# Nanobody swaps against a DUF2283 domain-containing protein

Target, a DUF2283 domain-containing protein from candidate division MSBL1: MRITYDSEANALNIRFQEGEYEKSREVSEGIIIDYSKNEEIMSIEILDADEKISPKTIESITTPSAAKSTA

Starting nanobody, numbered sequentially along its chain: QVQLVESGGGLVQAGDSLRVSCAGSGFISRRNPMGWFRQAPGKEREFVASINIGGNTLYADSVRGRFTISRDNAESMMYLQMNSLKPEDTAVYYCAADKDVRGLSKDPEDYEYWGQGTQVTVSS

Modelled complex:
């Protein structure tokens, strides 16, 4: 599982697994679930994240333990 | 106002690699799904690849395995890395931004914002 936060976009991504992306569904305002062709959850996107998640949690996600893109 | 500016096009030889870039105005490339389309002379504009804020991607079959779309969140940039280029990849490459942040689309009608295009020419 990989968690990343884009502070400029104010968007949090929680990637559970890799897979071939098929479709997304917005389950509530600014919360989008991404699904694979096998209908498994690949990731959750949380837009306007600092309006939905506490500052302490966001600060924890932005510490050096956050995954960096290797691709 | 929203502006998208492509760069990095040029003339290369078959088998070469090339990276094209798209610079977006402030909030668009940070929020909206973005994509690459291309248009060769005498052909209709076709989907190449798209990416959302979460890093999920969608590719046309003709480029899958050869092209990689990516984004740079800090600089509001989107890239298309094109490997193993073929003469049939010759086209004007357009970056585009979706009008919505909910998903990825191959349909150019779902994209509201477009760049002016950058020419990619692949010689045999």
């Amino acid at each position: 599982m990989r968690i990343t936060y884009d502070s400029e976009a104010n968007a949090l991504n929680i990637r559970f697994q890799e897979g071939e992306y098929e479709k997304s569904r917005e389950v509530s305002e600014g919360i989008i679930i991404d699904y694979s062709k096998n209908e498994e959850i690949m990731s959750i996107e949380i837009l306007d994240a600092d309006e939905k998640i506490s500052p302490k949690t966001i600060e924890s996600i932005t510490t050096p333990s956050a995954a960096k893109s290797t691709a | 106002q929203v502006q998208l500016v492509e760069s990095g096009g040029g003339l290369v030889q078959a088998g070469d690699s090339l990276r094209v870039s798209c610079a977006g105005s402030g909030f668009i490339s940070r929020r909206n799904p973005m994509g690459w389309f291309r248009q060769a002379p005498g052909k209709e504009r076709e989907f190449v690849a798209s990416i959302n804020i979460g890093g999920n991607t969608l590719y046309a079959d003709s480029v899958r395995g050869r092209f990689t779309i990516s984004r740079d969140n800090a600089e509001s940039m989107m890239y298309l890395q094109m490997n193993s280029l073929k003469p049939e990849d010759t086209a004007v490459y357009y970056c585009a931004a979706d009008k919505d942040v909910r998903g990825l689309s191959k349909d150019p009608e779902d994209y509201e914002y477009w760049g002016q295009g950058t020419q990619v020419t692949v010689s045999s």

All structures and binding outcomes here were computed, and none was measured experimentally.

## Trial 1: leucine in place of Arg30, asparagine of Gly54, arginine of Asn56, tyrosine of Leu58

These nanobody swaps underperformed the starting design in silico. Originally, Arg30 in CDR1 hydrogen-bonded to the backbone of target Glu8. In CDR2, the Gly54 backbone bonded to target Arg15, Asn56 bonded to target Asp34, and both Asn56 and Leu58 rested against target Tyr21. The variant could not be placed reliably, leaving the cause unresolved.

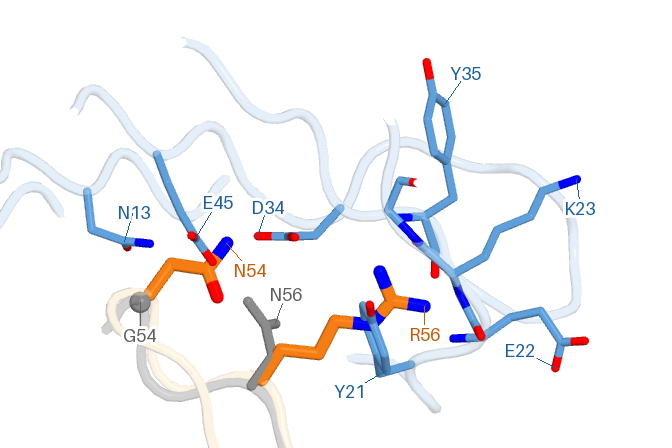
Arginine at 56 and asparagine at 54, laid onto the earlier pose near target Asn13, Tyr21, Asp34 and Glu45, with old side chains gray, new ones orange and target residues blue. Dashes in these pictures mark polar contacts in a single prediction; the text goes by what most predictions agree on, which may be fewer bonds.

## Trial 2: isoleucine in place of Arg30, histidine of Gly54

This pair also underperformed the start in silico, and its position on the target was uncertain. Isoleucine lacks arginine's charge and hydrogen-bond donors, a plausible drawback beside target Glu8, though histidine may have contributed.

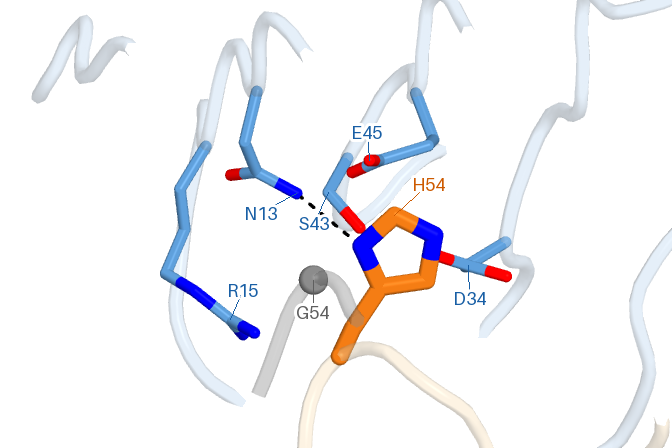
Histidine in place of Gly54, near target Asn13, Arg15 and Glu45.

## Trial 3: phenylalanine in place of Gly54, histidine of Thr57, alanine of Val101, lysine of Arg102

The combination outperformed the start by a wide margin in silico and became the best design so far. Phe54 kept the backbone bond to target Arg15 and laid its ring against the target's strand residues Ala11, Leu12, Asn13 and Glu45. His57, like threonine, only grazed target Tyr21. In CDR3, Ala101 retained contact with target Leu47, while Lys102 settled against target Glu26, which arginine had merely brushed.

Nanobody Arg30 gained a salt bridge to target Asp6, and Ile53 gained contact with that aspartate, although framework Arg64 approached the like-charged target Lys37. Covering the strands with a ring seemed a likely benefit, but no swap was isolated.

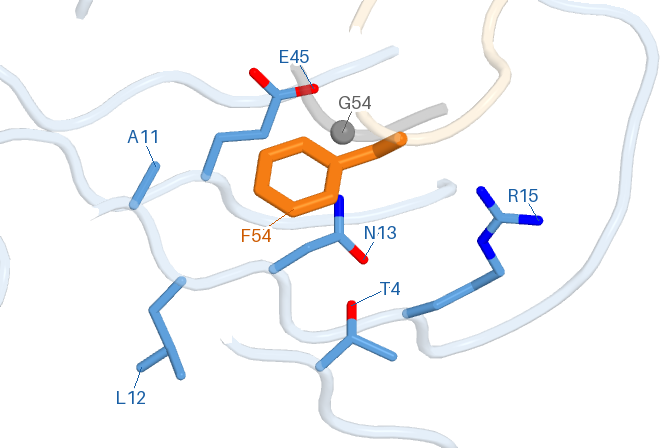
Phenylalanine in place of Gly54, near target Ala11, Leu12, Asn13, Arg15 and Glu45.

## Trial 4: alanine in place of Ile53, glycine of Phe54, leucine of Asn56, tyrosine of Leu104

In silico, this set badly underperformed the best design so far. It removed the ring, shortened the side chain against target Asp6, and discarded the amide bonding to target Asp34 and Glu45. It also replaced the CDR3 leucine that held target Tyr21 through packing and a backbone hydrogen bond. No dependable pose emerged to distinguish these effects.

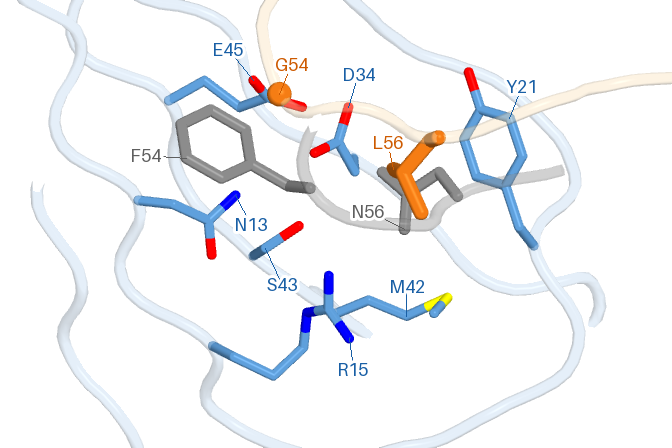
Leucine in place of Asn56 and glycine of Phe54, near target Arg15, Tyr21, Asp34 and Glu45.

## Trial 5: histidine in place of Asn52, leucine of Asn56, serine of Lys102, methionine of Leu104

The variant underperformed heavily in silico. His52 preserved the hydrogen bond to target Glu45, and Ser102 still met target Glu26. Leu56, however, pressed against target Tyr21 and Asp34 without asparagine's hydrogen bonds, and Met104 lost the backbone bond to Tyr21. Nanobody Ala101 also left target Leu47. Placing a hydrocarbon against a carboxylate may have been part of the cost.

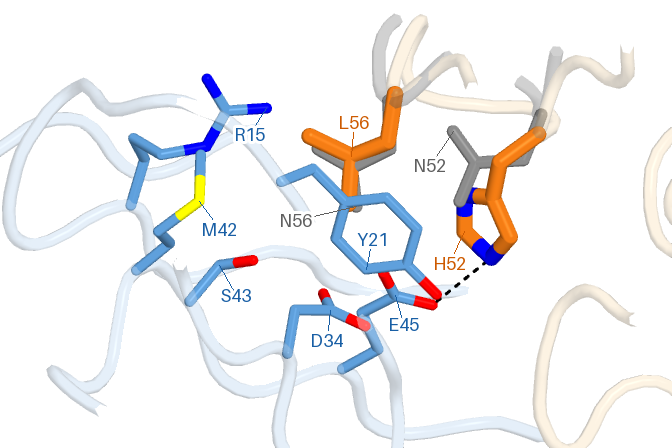
Leucine in place of Asn56 and histidine of Asn52, near target Tyr21, Asp34 and Glu45.

## Trial 6: valine in place of Ala101, proline of Gly103

Together, these swaps underperformed the best design so far by a large margin in silico. Valine met target Leu47 as alanine had, and proline lay against target Ser24 and Ile32, where glycine had only skimmed Tyr21 and Ser24. Yet the backbone bonds from Phe54 to target Arg15 and from Leu104 to target Tyr21 disappeared. Proline's rigidity may have distorted CDR3, although valine's share was unknown.

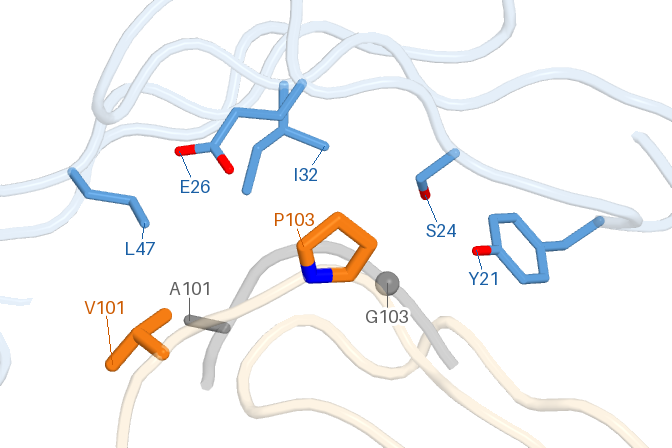
Proline in place of Gly103 and valine of Ala101, near target Ser24, Ile32 and Leu47.

## Trial 7: phenylalanine in place of Arg30, lysine of Leu58

This design underperformed sharply in silico. Arg30 had formed salt bridges with target Asp6 and Glu8 and leaned on Ala9, whereas phenylalanine hardly reached them. Lys58 kept leucine's contact with target Tyr21, and nanobody Arg31 picked up target Ala9. Losing a positive charge at this acidic patch was the likelier explanation, though the swaps were not separated.

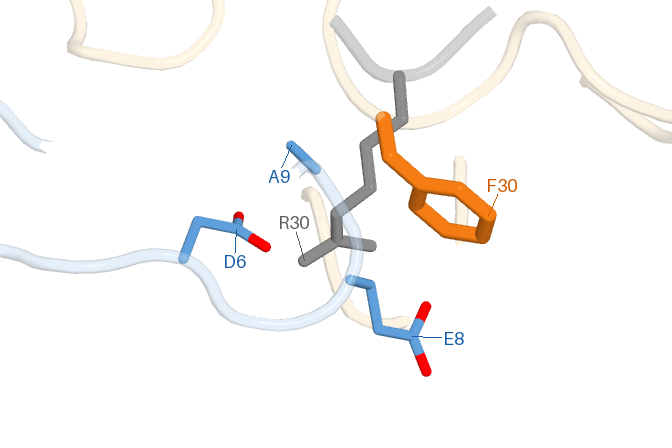
Phenylalanine in place of Arg30, near target Asp6, Glu8 and Ala9.

## Trial 8: lysine in place of Arg30, asparagine of Ile53, phenylalanine of Ala101, valine of Leu104

In silico, the set underperformed severely, with no trustworthy placement. Lysine kept the charge facing target Asp6 and Glu8 but lacked arginine's broad hydrogen-bonding head. The other swaps altered the side chains against target Asp6, Leu47 and Tyr21, so lysine could not be judged alone.

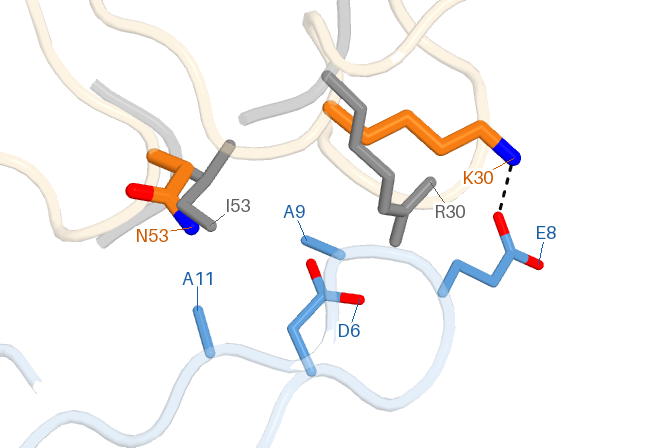
Lysine in place of Arg30 and asparagine of Ile53, near target Asp6, Glu8 and Ala9.

## Trial 9: tyrosine in place of Gly103

This single swap greatly underperformed the best design so far in silico. Tyrosine reached much farther than glycine, covering target Ser24, Arg25, Glu26 and Ile32 and bonding to the Glu26 backbone. Meanwhile, Lys102 took over target Leu47 from Ala101, and Leu104 lost its backbone bond to target Tyr21. That bond had also vanished in the proline variant, suggesting that glycine allowed a loop shape worth more than the added contacts.

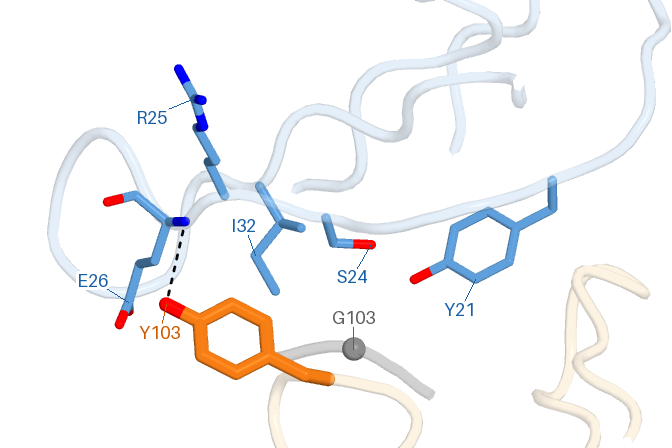
Tyrosine in place of Gly103, near target Ser24, Arg25, Glu26 and Ile32.

## Trial 10: glycine in place of Arg31, glutamine of Ile53, glutamate of Gly103, valine of Leu104

These swaps underperformed by a wide margin in silico, and the complex remained poorly defined. Nanobody Arg31 had touched target Leu47 and formed a salt bridge with Asp48, neither of which a glycine side chain could supply. Glu103 risked repulsion from target Glu26, while the residues against target Asp6 and Tyr21 changed too. Any of these could have mattered.

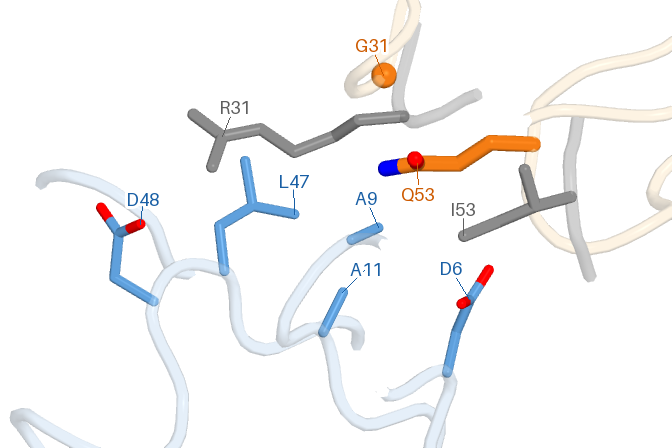
Glutamine in place of Ile53 and glycine of Arg31, near target Asp6, Leu47 and Asp48.

## Trial 11: glutamate in place of Asp98

The longer acid outperformed the best design so far in silico and was carried forward. Neither residue at this CDR3 position made steady contact with the target, but Phe27 and Arg31 in CDR1 both gained contact with target Ala9. An indirect adjustment of the loops was possible, although the contacts did not establish a mechanism.

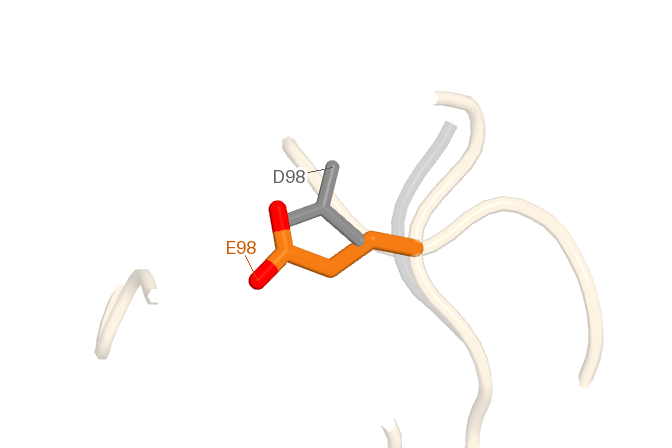
Glutamate in place of Asp98, with no target residue close enough to be drawn.

## Trial 12: aspartate in place of Leu104

Aspartate underperformed dramatically in silico, leaving no credible pose. Leucine had offered a nonpolar surface to the target's loop residue Tyr21, along with a backbone hydrogen bond. A short, charged side chain was probably a poor partner for that ring and costly to shield from water.

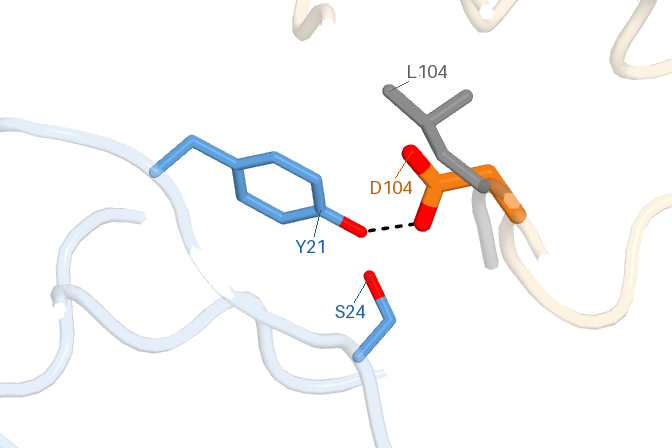
Aspartate in place of Leu104, near target Tyr21 and Ser24.

## Trial 13: tryptophan in place of Ile53

In silico, this swap underperformed the best design so far by a long way. Tryptophan still met target Asp6, but Phe27 lost target Ala9, Phe54 lost target Leu12, and Asn56 lost its bond to target Glu45. The bulky ring apparently disturbed its neighbors without finding new partners.

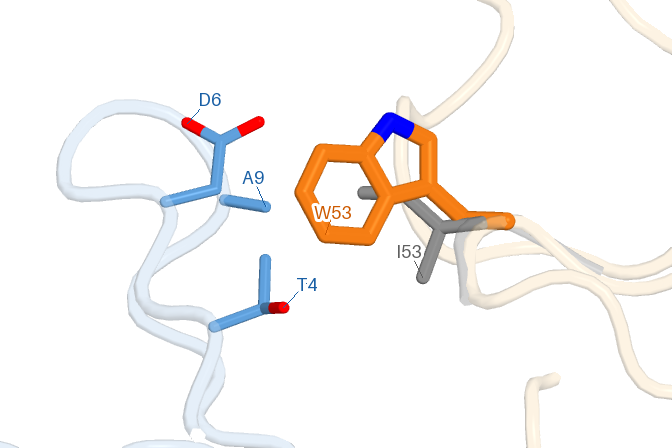
Tryptophan in place of Ile53, near target Thr4, Asp6 and Ala9.

## Trial 14: methionine in place of Phe54

Methionine underperformed strongly in silico. It retained target Asn13 and Glu45 and touched Ser43 and Arg15, but gave up Ala11, Leu12 and the backbone bond to Arg15. Nanobody Ile53 lost target Asp6, Asn56 lost its bond to target Glu45, and Arg64 lost a salt bridge to target Glu20. A flexible chain seemed unable to seat CDR2 as the flat ring had.

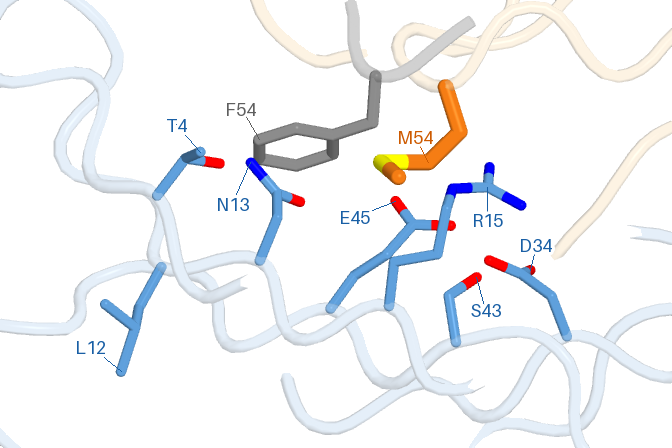
Methionine in place of Phe54, near target Asn13, Arg15, Ser43 and Glu45.

## Trial 15: leucine in place of Met34, tryptophan of Phe54

The pair outperformed the best design so far in silico, and both swaps were kept. Nanobody position 34, in CDR1, had no steady target contact before or after. Trp54 preserved phenylalanine's contacts, extended to target Thr4 and Asp6, and added a hydrogen bond to target Glu45. Asn52 and Asn56 lost their bonds to Glu45, and Asn56 also released target Asp34. The broader ring and its NH donor plausibly outweighed those losses, though Leu34 may have helped indirectly.

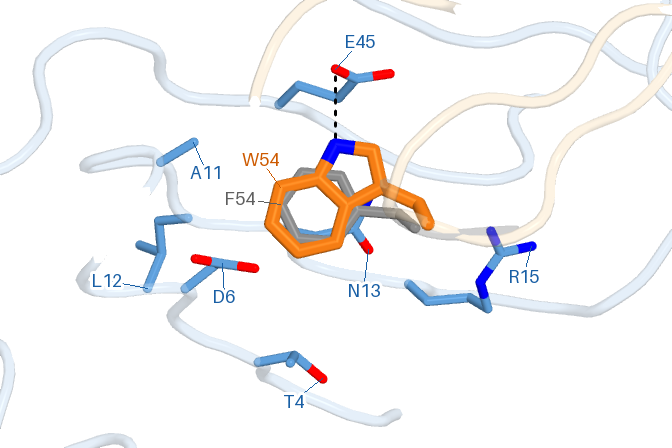
Tryptophan in place of Phe54, near target Thr4, Asp6, Asn13, Arg15 and Glu45.

## Trial 16: glycine in place of Trp54, leucine of Asn56, tyrosine of Leu104, aspartate of Ser105

This combination underperformed steeply in silico, and the pose shifted. Gly54 kept only the backbone bond to target Arg15. Leu56 traded asparagine's bond to Arg15 for contact with target Asp34 and Met42. Tyr104 no longer held target Tyr21, although Asp105 bonded to it where serine had made no steady contact. Nanobody Phe27 and Ile53 also disengaged, suggesting that several anchors had loosened together.

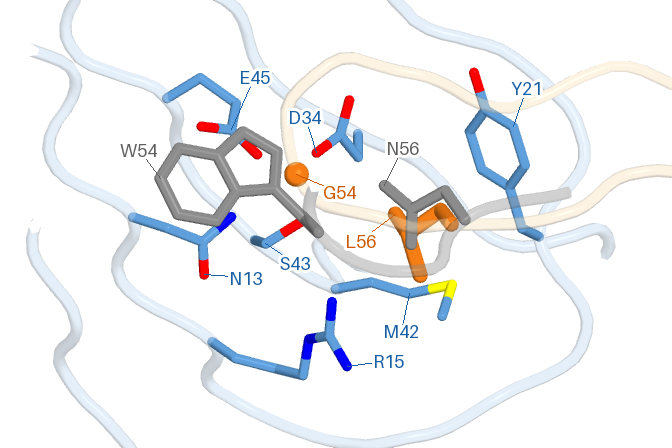
Glycine in place of Trp54 and leucine of Asn56, near target Arg15, Tyr21, Asp34 and Met42.

## Trial 17: glycine in place of Trp54

Alone, glycine underperformed the best design so far in silico, though less severely. The backbone bond to target Arg15 survived, but the ring's contacts vanished and Arg30 left target Ala9. Asn52 and Asn56 regained bonds to target Glu45 and Asp34, respectively, perhaps cushioning the loss. This isolated a predicted benefit of tryptophan over glycine.

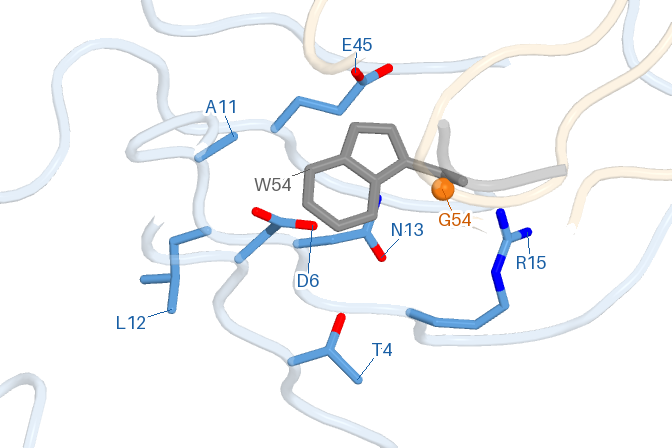
Glycine in place of Trp54, near target Thr4, Asp6, Asn13, Arg15 and Glu45.

## The resulting design

The best design overall came from trial 15 and far outperformed the start in silico, with a confidently predicted interface. It carried Leu34, Trp54, His57, Glu98, Ala101 and Lys102.

Final nanobody: QVQLVESGGGLVQAGDSLRVSCAGSGFISRRNPLGWFRQAPGKEREFVASINIWGNHLYADSVRGRFTISRDNAESMMYLQMNSLKPEDTAVYYCAAEKDAKGLSKDPEDYEYWGQGTQVTVSS

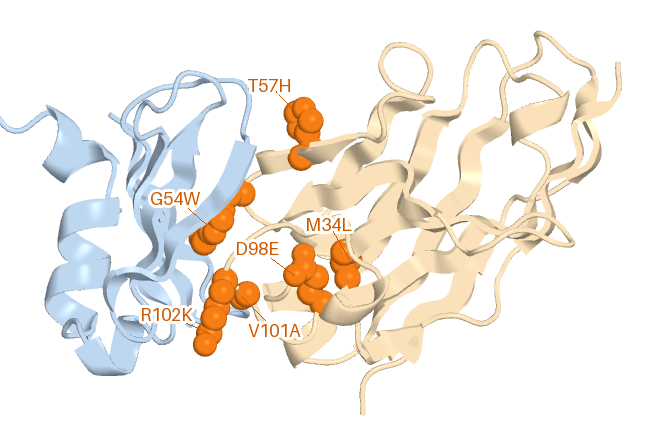
The whole final complex, with the target pale blue, the nanobody pale orange and side chains differing from the start as orange spheres.

## What the predictions favored against this target

The predictions favored a large aromatic side chain at nanobody position 54, lying across the target's strands, with tryptophan also bonding to target Glu45. They favored leucine at 104 against target Tyr21, supported by Asn56 and Leu58, along with glycine at 103 and isoleucine at 53. Glutamate at 98 helped without steady target contact.

Positive side chains met the target's acids in the modelled interface: Arg30 paired with target Asp6 and Glu8, Arg31 with Asp48, Arg64 with Glu20, and Lys102 with Glu26. None of these was tested alone.

The clearest things to avoid, according to single-swap predictions, were tryptophan at 53, methionine or glycine at 54, tyrosine at 103 and aspartate at 104. Added contacts were a poor guide when they came at the expense of the backbone hydrogen bonds to target Arg15 and Tyr21.